Designing a minibinder against a pentapeptide repeat-containing protein

An exposed β-strand poses a chemical problem: its backbone amides already hydrogen-bond to water, so a binder must replace those bonds while also accommodating the side chains around them. On this target, a pentapeptide repeat-containing protein, such a strand lay beside a helix bearing both hydrophobic and charged residues. All structures and changes in binding described here were computed, and none was measured.

Target sequence: MSYADLSNANLSNADLWNANLKNINLSYANLSHAELGGAILSHADLNNTNLSNAELSWVSCWQDVRGLTIVTVQVDTRRSNNQISYVKEFDIWTTGCFQGTLEELRTSIEKTHKHNEKIRNRYYRVIDFILNEVAE

Starting minibinder: MRLTPERLDEIFQSMDEAIEERMPNVPPKEHAAELKAIAREFLEERGVPVKRVFFLFDDDGFIAQHALRFAN

Modelled complex:
Amino acid sequence: MSYADLSNANLSNADLWNANLKNINLSYANLSHAELGGAILSHADLNNTNLSNAELSWVSCWQDVRGLTIVTVQVDTRRSNNQISYVKEFDIWTTGCFQGTLEELRTSIEKTHKHNEKIRNRYYRVIDFILNEVAE
Amino acid sequence: MRLTPERLDEIFQSMDEAIEERMPNVPPKEHAAELKAIAREFLEERGVPVKRVFFLFDDDGFIAQHALRFAN
């Protein structure tokens, strides 16, 4: 199986909804404003790829995509399925099935844990840790 | 091999169990080395591509979080 080499390609505004981009080389490509919702990016190379304003809803399994700075933290070791991940290059946050901006994540935390200040503060400390780790 | 959130959760839970089982028998000055050994066993030897592993503690002294920076 050979992969497509789209390094340096101009794919701005491309419609790639549900596209199978497994193993594709997109390094240095321009995908600004592209529609990538539901795309499969397993083992794709996104090093230096421009994804400004790209739509990334329902993309999962970021951890095996190449060229990204990803931090994952298990927030509460006494509960399962309690991970926060941050993808620096796209400024997206994930937890469980959630994916979104920091503002959307904060809103979700406040809503979900409305009556548990200790858990909310733990999420906020984890977010601060992640932001400090990726700043370097 | 796909590194899904469910797979990561299984790994984190196994690490938690290993930490709870092994750390009480480790002298304090050897704690950092034992945590690194656990991380290598449950991550590196299982093909999880991590660059850095962090163990974070809350005010109660429990391991509260495992943080991974992936080596893509």

The binder paired its second strand with the target segment from Ile70 to Thr77. Its first helix rested against target Thr72, Gln74 and Gln83, and both its strands reached target Phe129 and Glu133. Each mutant was built from, and compared with, the best binder so far, called the current lead.

1. Lys51Val with His66Gln likely made the binder much tighter than the starting design. Position 51, in the first strand, had no lasting target contact with either residue. In the second strand, Gln66 kept the histidine's backbone pairing with target Gln74, added a side-chain hydrogen bond to it and packed against target Thr77. That amide plausibly helped, although Val51 may have contributed by favoring strand structure. Both mutations entered the current lead.

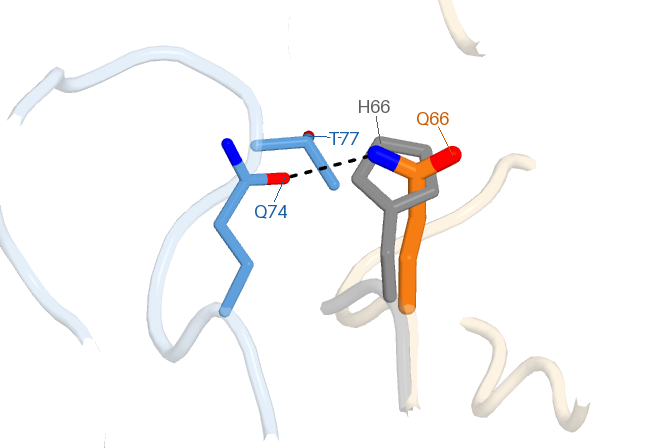
His66Gln beside target Gln74 and Thr77, with the old side chain gray, the new one orange and target residues blue. These views use one predicted model apiece and draw its polar contacts as dashes; the description keeps to bonds found in a majority of the models.

2. The short version for Gln66Phe: likely worse binding. The ring preserved the backbone pairing and the packing on target Thr77, but could not make the side-chain hydrogen bond to target Gln74. Binder Gln65 also lost its bond to target Arg125. Packing alone apparently could not replace the amide, and Gln66 stayed.

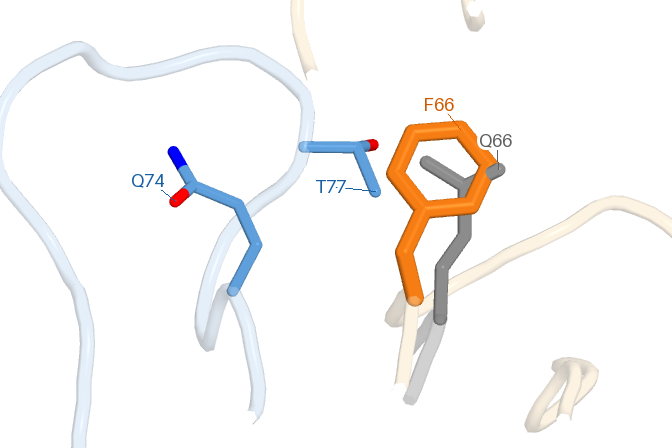
Gln66Phe with target Gln74 and Thr77.

3. The Pro5Gln, Asn72Phe mutant lost a great deal of predicted affinity and was dropped. Pro5, in the first helix, had made a backbone hydrogen bond to target Gln83, while the terminal Asn72 had bonded to the backbone of target Val65 and Gly67. The mutant could not be placed reliably on the target, leaving the responsible mutation unidentified.

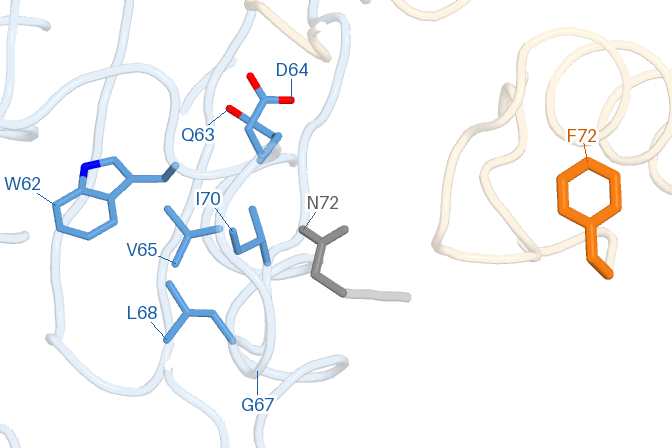
Asn72Phe, overlaid on the earlier pose, near target Val65, Gly67 and Leu68.

4. Ala67Glu with Asn72Val likely left the binder far looser than the current lead, which stood. Ala67, in the second strand, had nestled against target Val73 and Phe129, where burying a carboxylate should be costly. Valine also removed the terminal side-chain amide. No trustworthy complex emerged, so either explanation remained possible.

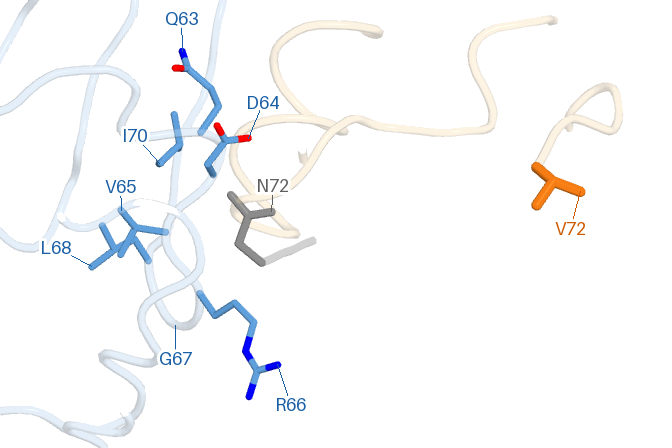
Asn72Val, overlaid on the earlier pose, near target Val65, Arg66 and Gly67.

5. For Ala64Glu, the verdict was likely better binding. Alanine, at the start of the second strand, had only grazed the target. Glu64 formed a salt bridge with target Arg122 and paired its backbone with target Thr77, though binder Gln65 lost its bond to target Arg125. Either new interaction could have steadied this end of the strand. Glu64 was carried forward.

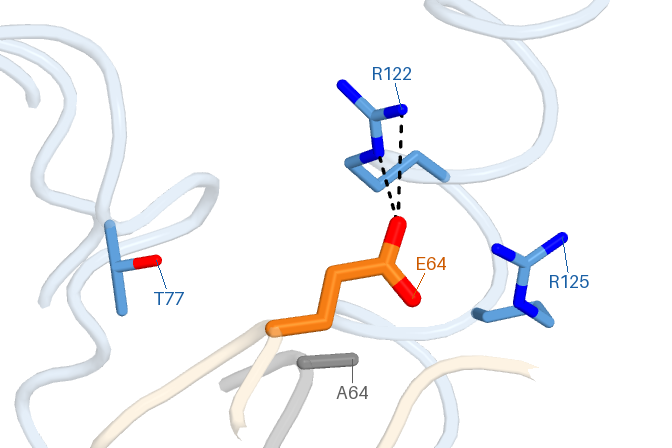
Ala64Glu with target Thr77, Arg122 and Arg125.

6. The Asp9Glu mutant kept its predicted affinity, and Asp9 was retained. From the first helix, both acids packed on target Ser80 and hydrogen-bonded to the backbone of target Asn81. The extra methylene found no new partner.

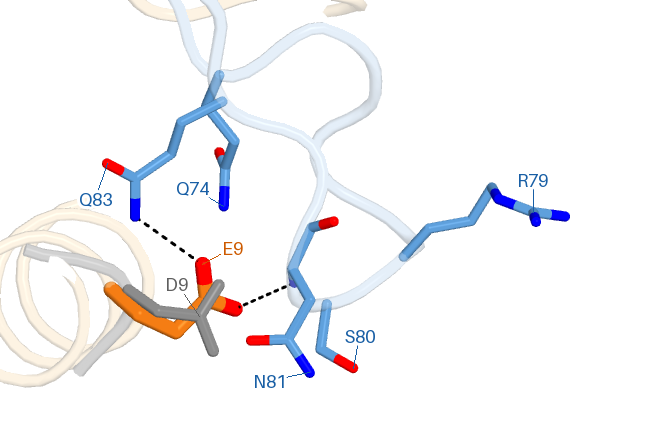
Asp9Glu with target Ser80, Asn81 and Gln83.

7. Gln13Asn with Glu64Asp likely made the binder neither tighter nor looser. Gln13, in the first helix, had merely brushed target Gln74, whereas Asn13 hydrogen-bonded to it and to the backbone of target Arg78. Asp64 formed salt bridges with target Arg122 and Arg125 but gave up the backbone pairing with target Thr77. Gains and losses may have cancelled, and neither mutation was kept.

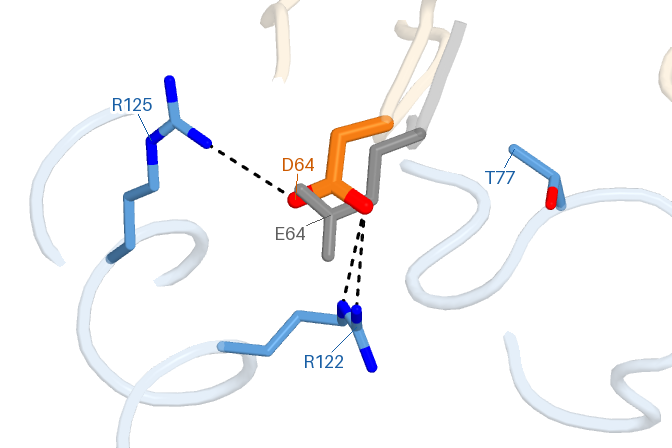
Glu64Asp with target Thr77, Arg122 and Arg125.

8. The summary for Ser14Gly with Asp16Leu: likely better binding. Both lay in the first helix, where position 14 stayed clear of the target throughout. Asp16 had hardly reached target Thr77, but Leu16 packed against it. A nonpolar side chain could suit the threonine's methyl group, although the two mutations were not separated. This mutant became the current lead.

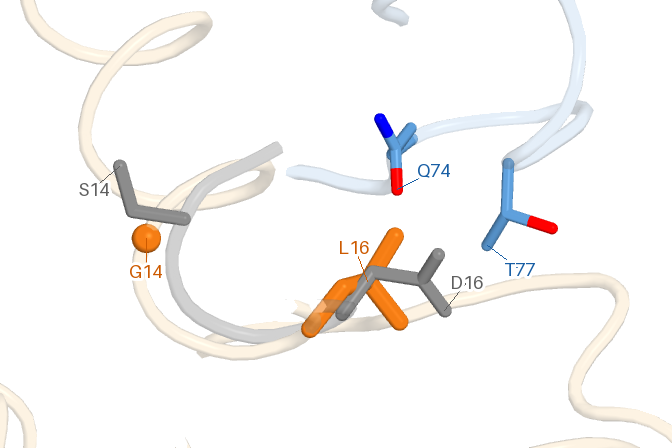
Ser14Gly and Asp16Leu with target Gln74 and Thr77.

9. The Pro5Arg, Ala71Pro mutant lost predicted affinity and was set aside. Arg5 kept the backbone bond to target Gln83 and reached target Gly96, while loop position 71 still only skimmed target Leu68. Binder Gln65 lost its packing on target Val73, but other contacts formed. The contacts gave no clear explanation; moving proline's backbone constraint may have mattered.

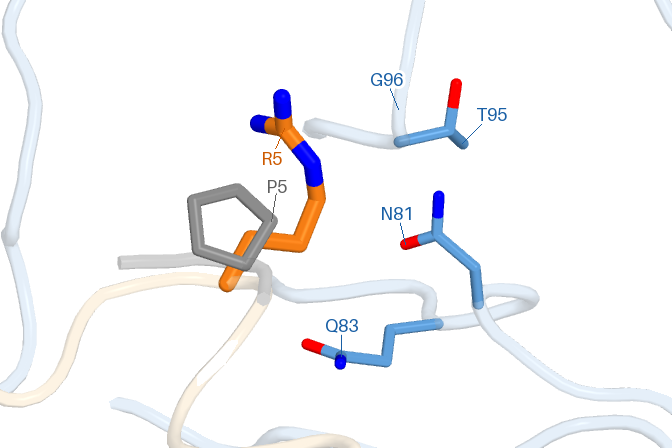
Pro5Arg with target Asn81, Gln83 and Gly96.

10. Asp9Asn likely left binding as tight as before, so the current lead was unchanged. Here Asp9 had only faint contact with target Asn81 and Gln83, and the amide hydrogen-bonded to both. Such bonds may do little more than replace those made with water.

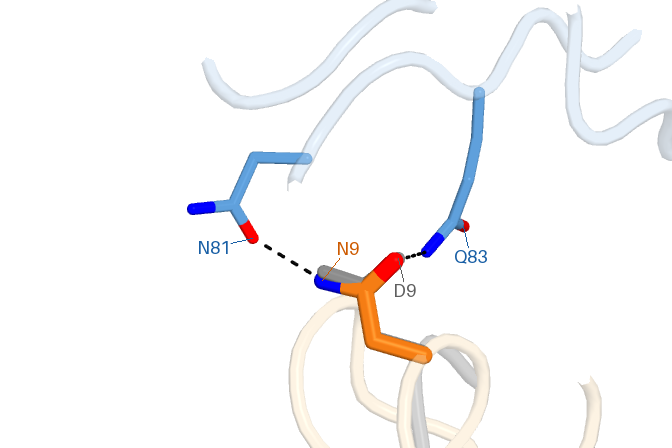
Asp9Asn with target Asn81 and Gln83.

11. In brief, Leu8Asn with Arg52Thr meant likely worse binding. Leu8, in the first helix, had packed on target Gln63; asparagine instead touched target Thr72 and hydrogen-bonded to target Gln83. In the first strand, Thr52 could not maintain arginine's salt bridge to target Glu133. Binder Leu3 and Leu56 also left target Gln63 and Phe129, respectively. Disturbed packing was a plausible cause, and the pair was rejected.

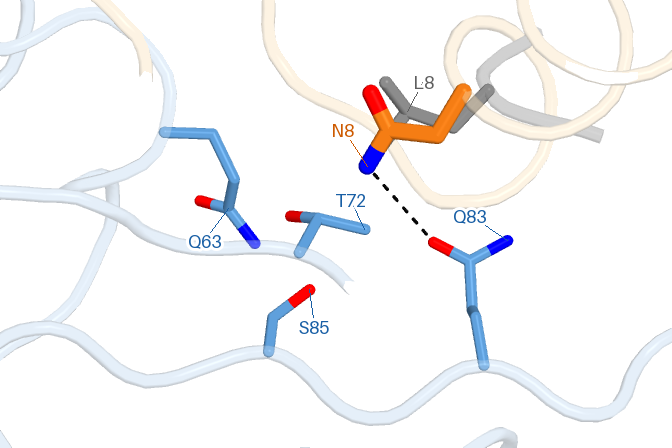
Leu8Asn with target Gln63, Thr72 and Gln83.

12. The Arg2Glu, Leu16Gly mutant held its predicted affinity but was not adopted. Arg2, in the N-terminal loop, had scarcely met the target, whereas Glu2 formed a salt bridge with target Lys22. Gly16 abandoned the packing on target Thr77. Either the bridge compensated, or Leu16 mattered less than mutant 8 had suggested.

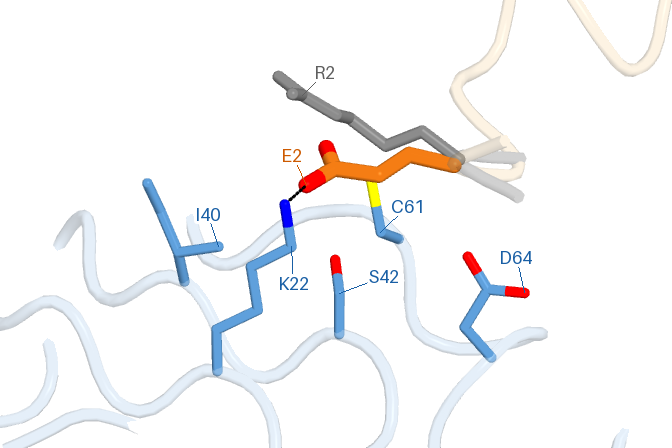
Arg2Glu with target Lys22, Ser42 and Asp64.

13. Arg2Gln with Glu64Ala likely neither tightened nor loosened binding, and the current lead remained. Gln2 gained packing on target Cys61. Ala64 lost the salt bridge to target Arg122 but, this time, held the backbone pairing with target Thr77. The bridge therefore seemed dispensable in this setting, perhaps because the pairing survived or Gln2 made up the difference.

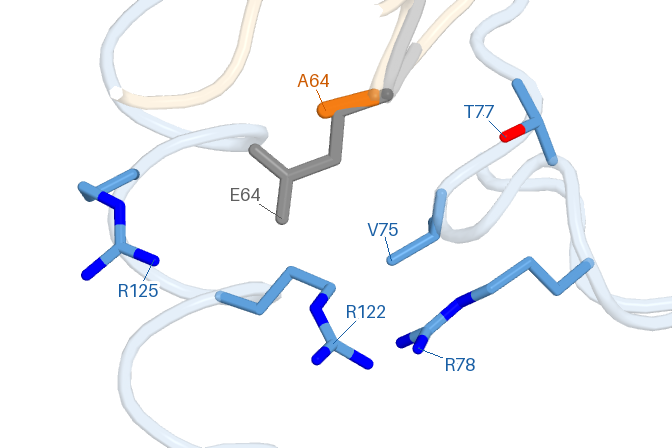
Glu64Ala with target Thr77, Arg122 and Arg125.

14. The short version for Gln66Asn with Ala67Lys: likely much worse binding. No reliable pose was found, and both were discarded. The shorter amide may have fallen short of target Gln74, while lysine brought bulk and charge to alanine's place against target Val73 and Phe129. This echoed mutant 4, though neither isolated position 67.

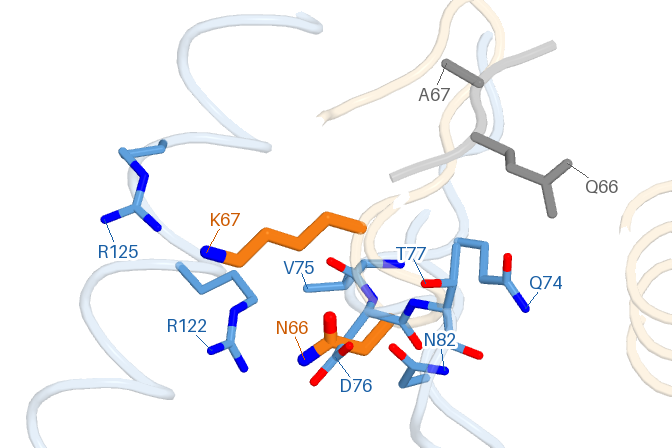
Gln66Asn and Ala67Lys, overlaid on the earlier pose, near target Gln74, Val75 and Thr77.

15. The Phe12Lys, Arg69Asn mutant suffered a large loss of predicted affinity and was not kept. From the first helix, Phe12 had covered target Thr72, Val73, Gln74 and Gln83. In the second strand, Arg69 had packed on target Val71 and formed a salt bridge with target Glu133. Losing the ring or the long cation could explain why no dependable pose remained.

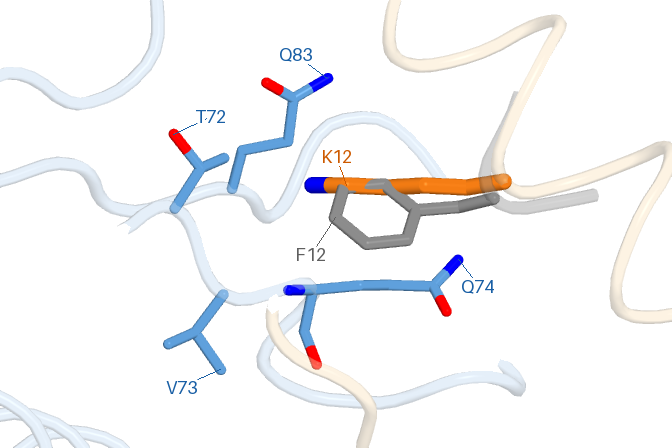
Phe12Lys, overlaid on the earlier pose, near target Thr72, Val73, Gln74 and Gln83.

16. Phe54Tyr likely made the binder no tighter and no looser, and Phe54 stayed. Both rings, projecting from the first strand, packed on target Phe129 and Glu133. The hydroxyl added a hydrogen bond to that glutamate, perhaps just repaying the cost of shedding water.

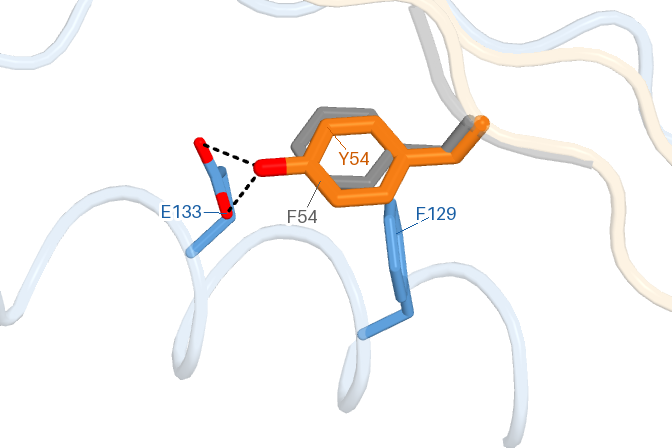
Phe54Tyr with target Phe129 and Glu133.

17. For Arg52Glu, the result was likely no change, so Arg52 was retained. Reversing the charge removed the salt bridge to target Glu133 and left position 52 without a steady partner. That bridge apparently contributed little, which pointed toward Leu8Asn as the liability in mutant 11.

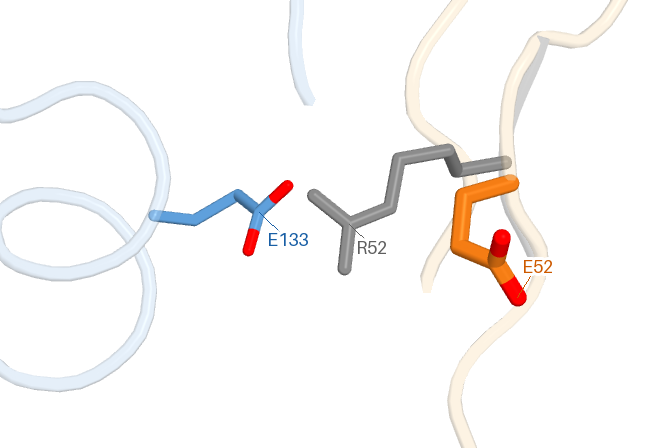
Arg52Glu with target Glu133.

18. The Leu8Arg mutant lost predicted affinity and was rejected. Arginine gave up leucine's packing on target Gln63 and hydrogen-bonded to target Thr72, Gln83 and Ser85. As in mutant 11, binder Leu3 left target Gln63 and binder Leu56 left target Phe129. New polar bonds seemingly could not replace the packing that leucine supported.

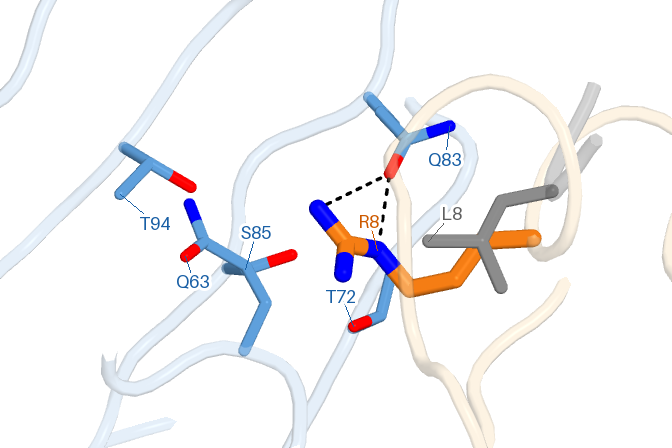
Leu8Arg with target Gln63, Thr72, Gln83 and Ser85.

The best design overall was mutant 8, which carried Ser14Gly, Asp16Leu, Lys51Val, Ala64Glu and His66Gln. Its interface was modelled with confidence, and it was predicted to bind far better than the starting design.

Final minibinder: MRLTPERLDEIFQGMLEAIEERMPNVPPKEHAAELKAIAREFLEERGVPVVRVFFLFDDDGFIEQQALRFAN

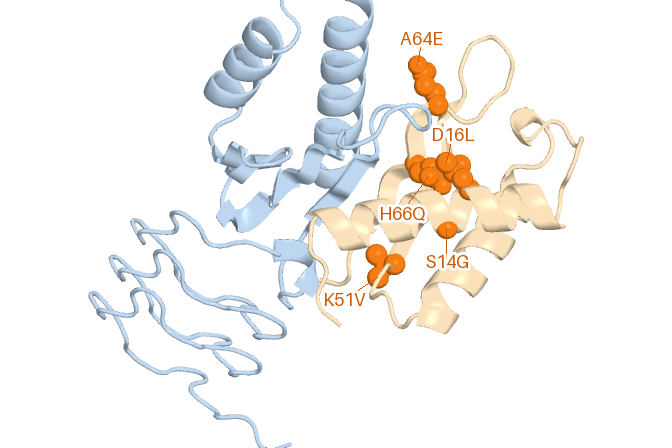
The final complex, with the target pale blue, the binder pale orange and side chains that differ from the start as orange spheres.

The predictions favored a binder strand paired with the backbone of target Ile70, Thr72, Gln74 and Thr77. Along that strand, they preferred glutamine at binder position 66, bonding to target Gln74. Glutamate at 64, facing target Arg122, helped when introduced but proved replaceable. Around the strand, they favored leucine at binder position 8 against target Gln63 and accepted either phenylalanine or tyrosine at 54 against target Phe129. Leucine at 16 was possibly useful.

Evidence from double mutants alone argued for keeping the binder's small Ala67, aromatic Phe12, cationic Arg69, Pro5 and Asn72. Binder positions 2, 9 and 52 tolerated the changes tried, and extra peripheral hydrogen bonds brought no evident gain. The predictions advised against a polar residue at binder position 8, phenylalanine at 66 and, more tentatively, a charge at 67 against target Val73 and Phe129.